# A minibinder for ATP synthase subunit delta

Our target is the delta subunit of ATP synthase, or possibly one domain of it, from an unclassified member of Candidatus Omnitrophota. The site is largely helical. One stretch offers Arg9, Tyr10, Gln12, Ala13, Glu16, Ile17 and Leu20, and another offers Glu75, Thr76, Asn79, Phe80, Ile83 and Lys87.

Target sequence: MKDLLAADRYAQALFEIARLTHQDEAFEAELESFSAALEETPALETFFKNPRLSLEEKKKYLVKVYPKRNHEIFETLVNFFMILFKKNRFYLIHEITRHFCRIADEANGRSTAEIRTAVALDLPSEAAIVSRLERMAGTKITVKKEIDSTLIGGVVIKLKNKILDGSVRNRLHLLTQALTQIRSI

Starting binder: MAEALLRFFRRRKRQLQAQAFQAFDRFDSGRITTKQLFDILERLDAQLDVVEVQIEVYEAVLRSR

Co-folded model of the target and the binder:
């Protein structure tokens, strides 16, 4: 509970910096890339969380592993992460990233759809679903795909954190049923 | 850019602190209720938490140069 509030405050602070510097897309991309790198390399995340390592050691590695796409963003993010190390708050990094992306989506009027399937969708089927979701929502849709082998056939579609009228929710339900013959959520 | 951002965030912090004093003055003079004061102070406290992070980031940026 306290950790979720702290993660939100860190995400808001960074998002406001990103907006003031007109770099919100670049900050989002860098955060997502770093978070993904940690998930792919658990030993790296364990390294950064280790309180026995000095701040100097962590900074040295952070500078080496961080993507060098934008020098100004890089400087800001490295020092932001150093603050998290100093306060023993780096364990919040994934929550901070999730909150940042949510704030960015709201600010830019984007909606996120989670699509879970028992097997991978082919590209034409995915494109058709995305196109329909965009028409129903009236905005661009960011898709997060998951394979959920516990589904007995079918597709589950969730639109996240968006105010939708009842007709959109009903059409989403019908779309889910048409793609599957199972449940809706 | 970092120097300008730090000055901006420090100014914003001072503005938020001034708003808190103004809210207490309005409460003391009876112009707002206890609930209104509480709602204002909660909002300002959240905004102060955010600006403190931003100040800390840019103080660290300038120190590391």
């Amino acid at each position: 509970m306290k950790d979720l509030l702290a993660a939100d405050r860190y995400a808001q602070a960074l998002f406001e910096i990103a907006r003031l510097t007109h770099q919100d897309e670049a900050f989002e991309a860098e955060l997502e890339s770093f978070s993904a790198a940690l998930e792919e390399t658990p030993a790296l995340e364990t390294f950064f969380k280790n309180p026995r390592l000095s701040l100097e050691e962590k900074k040295k590695y952070l500078v080496k592993v961080y993507p060098k796409r934008n020098h100004e963003i890089f400087e800001t993010l490295v020092n932001f992460f150093m603050i998290l190390f100093k306060k023993n708050r780096f364990y919040l990094i994934h929550e901070i990233t999730r909150h940042f992306c949510r704030i960015a989506d709201e600010a830019n009027g984007r909606s996120t759809a989670e699509i879970r399937t028992a097997v991978a969708l082919d590209l034409p089927s995915e494109a058709a679903i995305v196109s329909r979701l965009e028409r129903m929502a009236g905005t661009k849709i960011t898709v997060k795909k998951e394979i959920d082998s516990t589904l007995i056939g079918g597709v589950v579609i969730k639109l996240k954190n968006k105010i939708l009228d009842g007709s959109v929710r009903n059409r989403l339900h019908l779309l889910t049923q048409a793609l599957t013959q199972i449940r809706s959520i | 850019m970092a120097e300008a951002l730090l000055r901006f965030f420090r100014r914003r912090k001072r503005q938020l602190q001034a708003q808190a004093f103004q809210a207490f003055d309005r409460f003391d003079s009876g112009r707002i209720t206890t609930k209104q004061l509480f709602d204002i102070l909660e909002r300002l406290d959240a905004q102060l938490d955010v600006v403190e992070v931003q100040i800390e980031v840019y103080e660290a940026v300038l120190r590391s140069r």

This 65-residue binder lays its second helix across both stretches. From its first helix, Phe8 and Phe9 rest on target Leu20, and Arg12 pairs with target Glu16. Every structure and outcome we discuss comes from computation, with no laboratory measurement behind it.

Each candidate carries one or more replacements in the binder and is compared with the parent sequence, meaning the best design so far.

## The second helix and the tail

We begin with Asp49Gln/Val50His/Gln54Tyr/Val57Trp, which comes out far behind in the prediction. In the parent sequence, Asp49 forms a salt bridge with target Arg9, Val50 and Gln54 sit against target Ala13, and Val57 meets target Phe80 and Ile83. The candidate has no reliable pose. Crowding by the new rings is plausible, but we cannot single out one replacement.

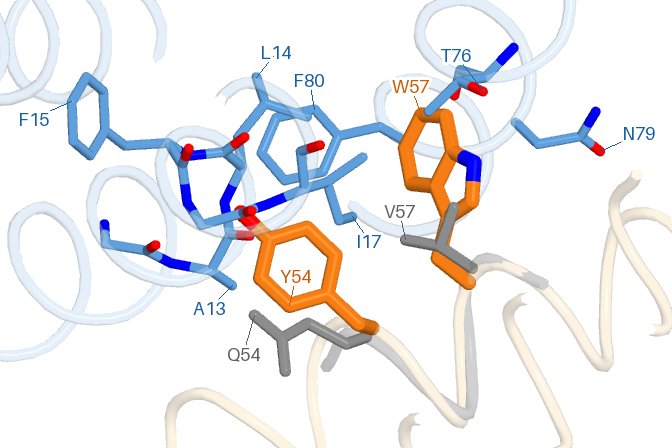
Val57Trp and Gln54Tyr, laid onto the earlier pose near target Ala13, Ile17 and Phe80, with old side chains gray, new ones orange and target residues blue. Dashes in these pictures mark polar contacts in a single prediction; a bond that most other predictions lack is treated as absent in the text.

Now take Gln54Phe alone. Computed binding goes down sharply. Gln54 packs against target Ala13 and Ile17 while hydrogen bonding to the Ala13 backbone and to Glu16. With phenylalanine, the binder cannot be placed with confidence. The ring can make neither hydrogen bond and is probably too bulky for the space.

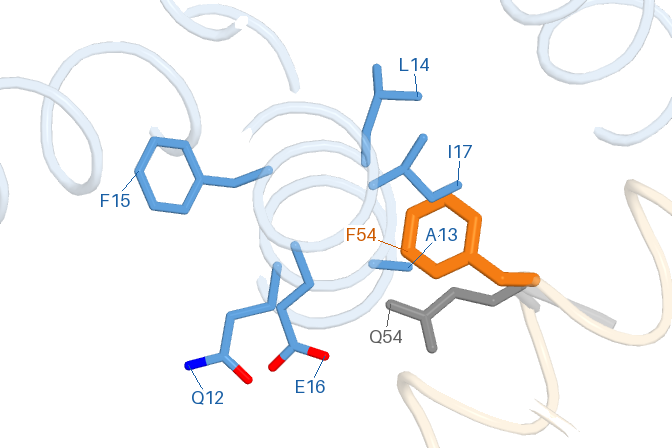
Gln54Phe, laid onto the earlier pose beside target Ala13, Glu16 and Ile17.

Further along, Glu56Trp/Val61Asn/Ser64His also falls far behind in the prediction. Glu56 pairs with target Lys87 in the parent sequence, Val61 leans on target Glu75 and Asn79, and Ser64 only grazes the surface. The new pose is too uncertain to read, though the candidate gives up both an acidic group and a nonpolar side chain that the interface may need.

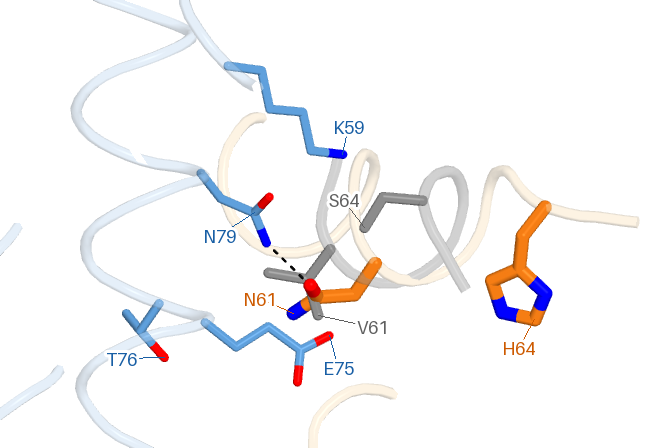
Val61Asn and Ser64His near target Lys59, Glu75, Thr76 and Asn79.

With Arg65Thr, at the binder's tip, computed binding drops a long way. Arginine reaches target Glu75 to form a salt bridge, whereas the short, neutral threonine keeps no lasting contact. We can infer that this charge pair helps hold the end of the binder, even from a loop.

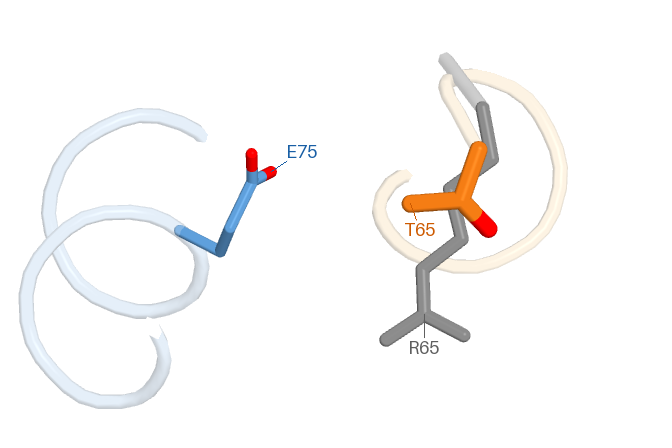
Arg65Thr beside target Glu75.

## The middle of the interface

Glu56Arg comes out behind in the prediction. Either side chain packs against target Ile83, but glutamate attracts target Lys87, while arginine brings another positive charge close to it. Binder Val53 gains contact with target Phe80, apparently too little to make up for the lost salt bridge.

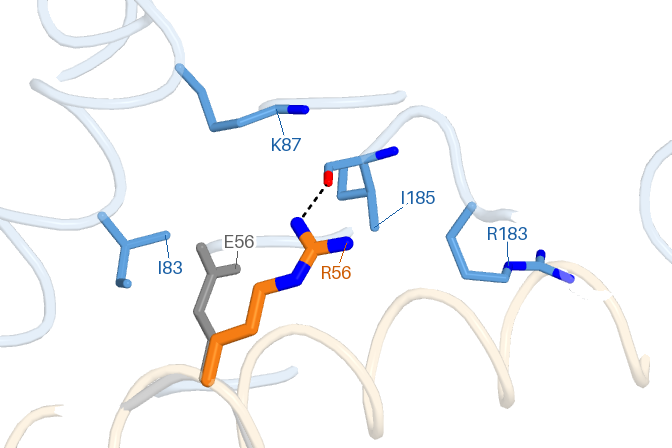
Glu56Arg near target Ile83 and Lys87, with the old binder laid onto the new pose.

Next is Val53Ile, and computed binding goes up. Valine touches target Tyr10 and Ala13. Isoleucine, longer by one carbon, keeps that packing and reaches target Arg9 too, so it probably fills spare room. The gain comes even though binder Arg63 now lies near the like charge of target Lys86. This candidate becomes the parent sequence.

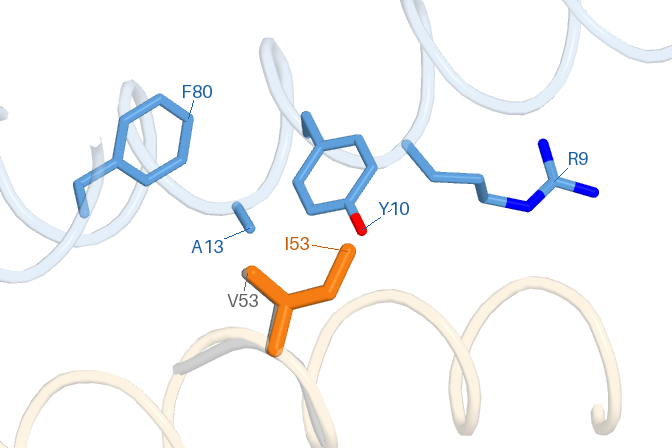
Val53Ile among target Arg9, Tyr10, Ala13 and Phe80.

What about Glu56Tyr? It lands far behind in the prediction. Tyrosine still lies against target Ile83 but offers Lys87 no opposite charge. Elsewhere, binder Tyr58 loses its hydrogen bond to target Thr76, and binder Arg63 is no longer close to target Lys86. Taken with the arginine result, this suggests that position 56 needs its negative charge as well as its packing.

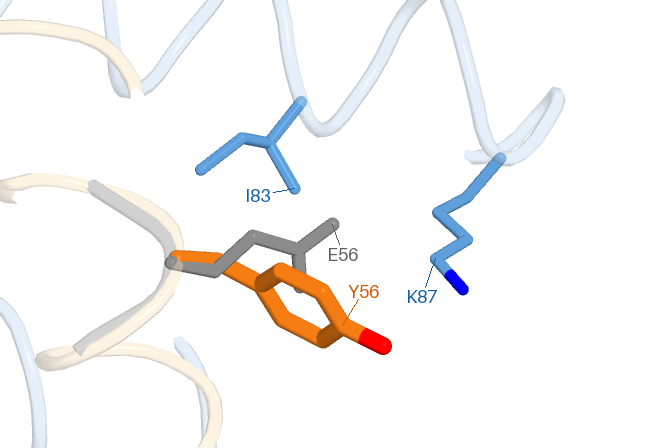
Glu56Tyr beside target Ile83 and Lys87.

## Around target Asn79 and Arg9

For Arg10Gln/Phe38Trp/Ala60Gly/Val61Ile, computed binding goes down. Binder positions 10 and 38 make no steady target contact before or after. Ala60 rests on target Asn79, which glycine hardly reaches. Ile61 keeps valine's packing and adds a backbone hydrogen bond to Asn79, but binder Glu56 loses its salt bridge and Tyr58 its hydrogen bond. Glycine may loosen the helix, although these replacements are not separated here.

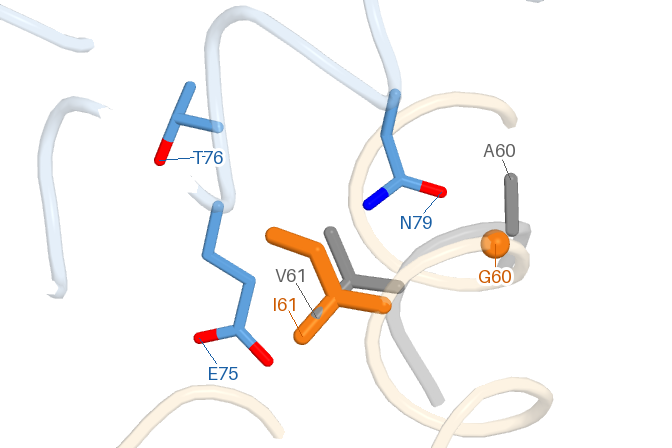
Val61Ile and Ala60Gly near target Glu75, Thr76 and Asn79.

The candidate Ala20Val/Ala46Phe/Val57Leu comes out ahead in the prediction. Binder position 20 stays clear of the target. Where Ala46 only brushes target Arg9, phenylalanine packs against Arg9 and Gln12. Leu57 keeps valine's contacts with target Phe80 and Ile83 and extends to Asn79, and binder Asp49 picks up target Met1.

Broader packing is the likely reason, though we cannot divide the credit. The hydrogen bond from binder Tyr58 to target Thr76 disappears, so it seems dispensable. All three replacements enter the parent sequence.

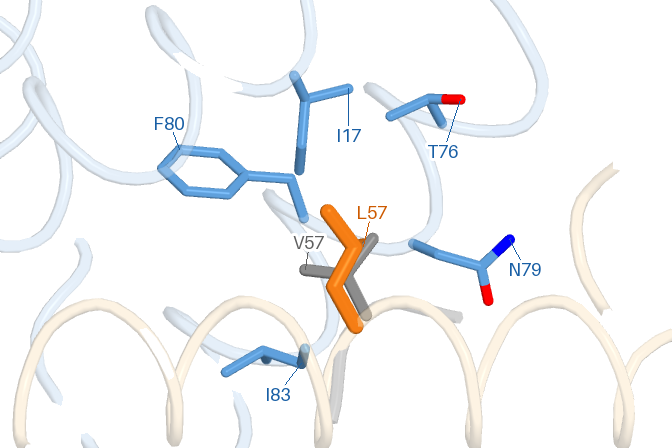
Val57Leu among target Ile17, Asn79, Phe80 and Ile83.

## Along both target stretches

Phe46Tyr/Gln54Lys/Val61Ile leaves computed binding about level. Tyr46 preserves the ring's packing and adds hydrogen bonds to target Asp8 and Gln12. Lys54 still lies on target Ala13 and Ile17, trading glutamine's hydrogen bonds for a salt bridge with Glu16. Ile61 extends to target Thr76. Meanwhile, binder Phe9 loses touch with target Ile17, as does binder Glu56 with target Ile83. Gains and losses may cancel, and the parent sequence stays.

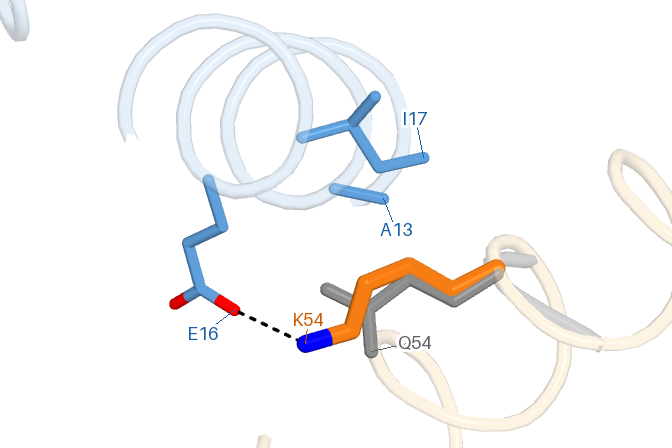
Gln54Lys near target Ala13, Glu16 and Ile17, with the old binder laid onto the new pose.

Val61Ala on its own falls behind in the prediction. Valine packs against target Glu75 and Asn79, while alanine scarcely reaches Asn79, and the neighboring binder Ala60 loses its contact there as well. Position 61 seems to need enough nonpolar bulk to span the gap.

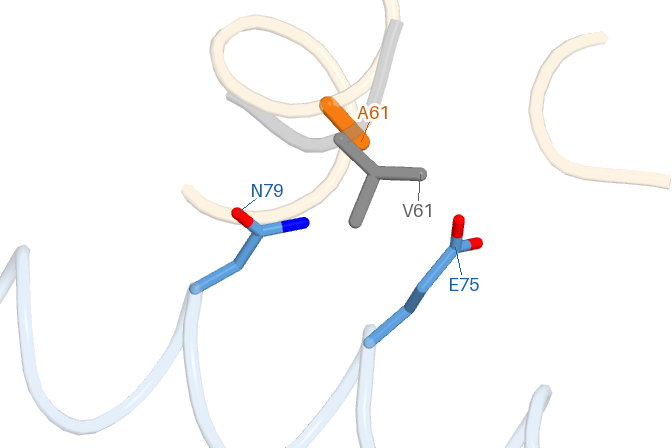
Val61Ala beside target Glu75 and Asn79.

With Asp49Thr/Gln54Asn/Val61Thr, computed binding goes down steeply. Thr49 still touches target Arg9 but gives up the salt bridge and the contact with target Met1. Asn54 retains the packing and the hydrogen bond to the target Ala13 backbone, yet no longer bonds to Glu16, presumably because it is shorter. Thr61 swaps valine's packing for a hydrogen bond to target Asn79, and binder Ala60 loses contact. Any of these losses could contribute.

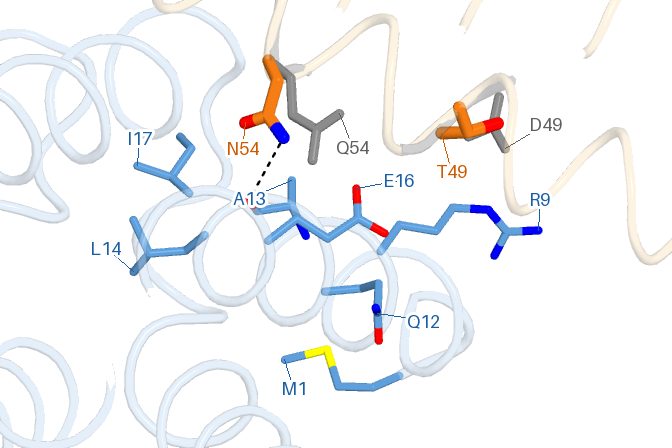
Gln54Asn and Asp49Thr near target Met1, Arg9, Ala13, Glu16 and Ile17.

## The first helix and its neighbors

Arg10Gln, this time alone, finishes about even in the prediction. Neither side chain at this binder position engages the target steadily, which fits the result and suggests that this replacement was not the trouble in its earlier group. We keep the parent sequence.

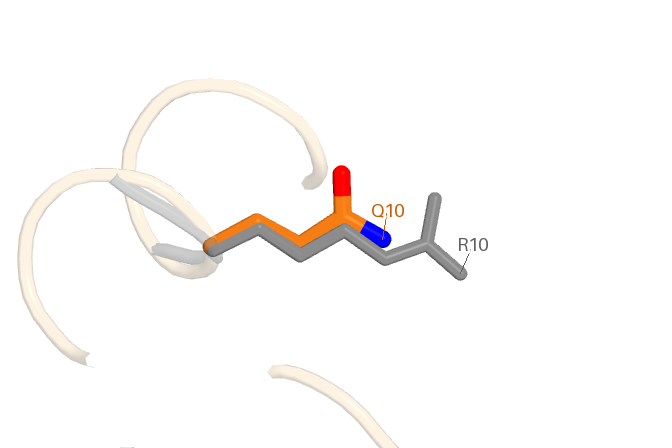
Arg10Gln, with no target residue close enough to be drawn.

Phe9Ala/Asp49Asn/Gln54Met/Val61Ile comes out far behind in the prediction. Binder Phe9 covers target Ile17 and Leu20, and alanine holds neither. Asn49 touches target Arg9 without a salt bridge and loses target Met1. Met54 packs against target Ala13, Glu16 and Ile17 but lacks glutamine's hydrogen bonds. Ile61 reaches target Thr76 and binder Leu57 gains target Ile17, yet that extra packing apparently cannot offset the combined losses.

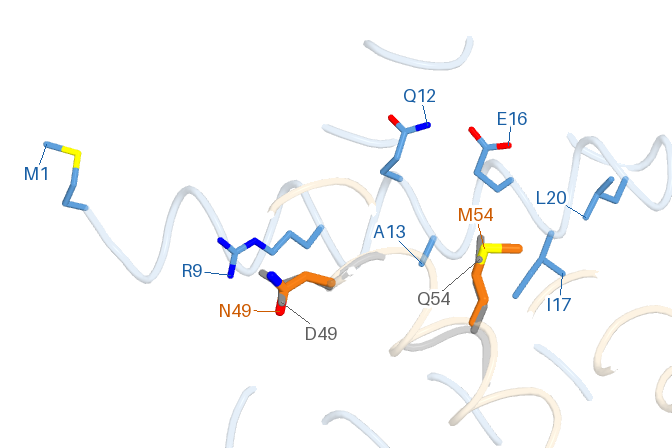
Gln54Met and Asp49Asn near target Arg9, Ala13, Glu16 and Ile17.

## The second helix and the rest of the fold

For Gln54Asp/Ala60Pro/Val61Ile/Ser64Lys, computed binding falls heavily. In the parent sequence, Gln54 bonds to target Glu16, Ala60 and Val61 rest on target Asn79, and Ser64 skims the surface. The candidate yields no trustworthy pose, so we have only chemistry to go on. Aspartate would bring a negative charge toward Glu16, and proline tends to break a helix.

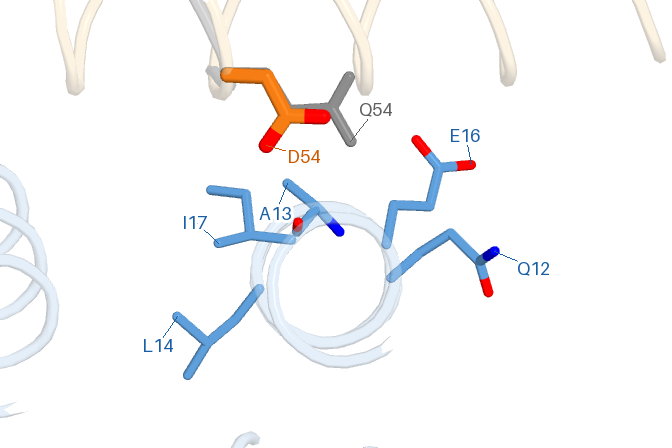
Gln54Asp near target Ala13, Glu16 and Ile17.

Met1Ser/Gln19Glu/Ile32Leu/Val61Ile comes out ahead in the prediction. Binder positions 1, 19 and 32 have no steady target contact in either form. Ile61 keeps target Glu75 and Asn79 and adds Thr76, while binder Ala60 loses Asn79. Fuller packing at 61 is a reasonable explanation, but isoleucine is never tried alone, and the other replacements could act through the binder's fold. All four are carried forward.

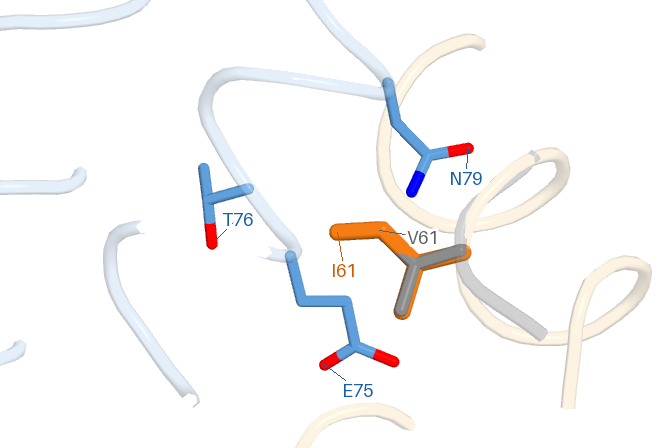
Val61Ile against target Glu75, Thr76 and Asn79.

## What the target asks of a binder

That last candidate is the best overall. It carries Met1Ser/Gln19Glu/Ala20Val/Ile32Leu/Ala46Phe/Val53Ile/Val57Leu/Val61Ile and comes out far ahead of the start in the prediction, with a confidently modelled interface.

Final binder: SAEALLRFFRRRKRQLQAEVFQAFDRFDSGRLTTKQLFDILERLDFQLDVVEIQIELYEAILRSR

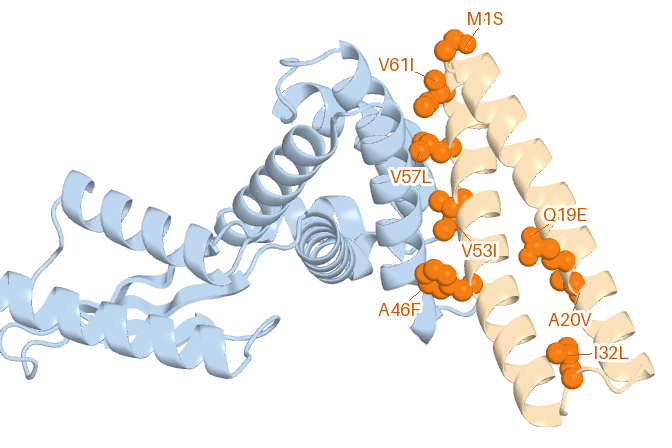
The whole final complex, with the target pale blue, the binder pale orange and side chains that differ from the start as orange spheres.

The predictions favor a nonpolar face along the binder's second helix. Val50 and Ile53 cover the area around target Ala13, Leu57 meets target Phe80 and Ile83, and Ile61 lies over target Glu75, Thr76 and Asn79. An aromatic ring at 46 covers target Arg9 and Gln12, while binder Phe8 and Phe9 rest on target Leu20. Of the added bulk, only Ile53 shows its benefit in isolation.

Around that face, the favored design matches the target's charges. Binder Asp45 and Asp49 pair with target Arg9, binder Arg12 with target Glu16, binder Glu56 with target Lys87, and binder Arg65 with target Glu75. Single replacements support the last two pairs directly. Position 54 appears to need a slender side chain with a polar tip that engages target Glu16: glutamine, or perhaps lysine.

The predictions argue against a ring at 54, losing the acid at 56 or the arginine at 65, and shrinking 61 to alanine. On weaker evidence, from grouped replacements, they also discourage neutralizing Asp49, trimming Phe9, making 61 polar, and putting glycine or proline at 60.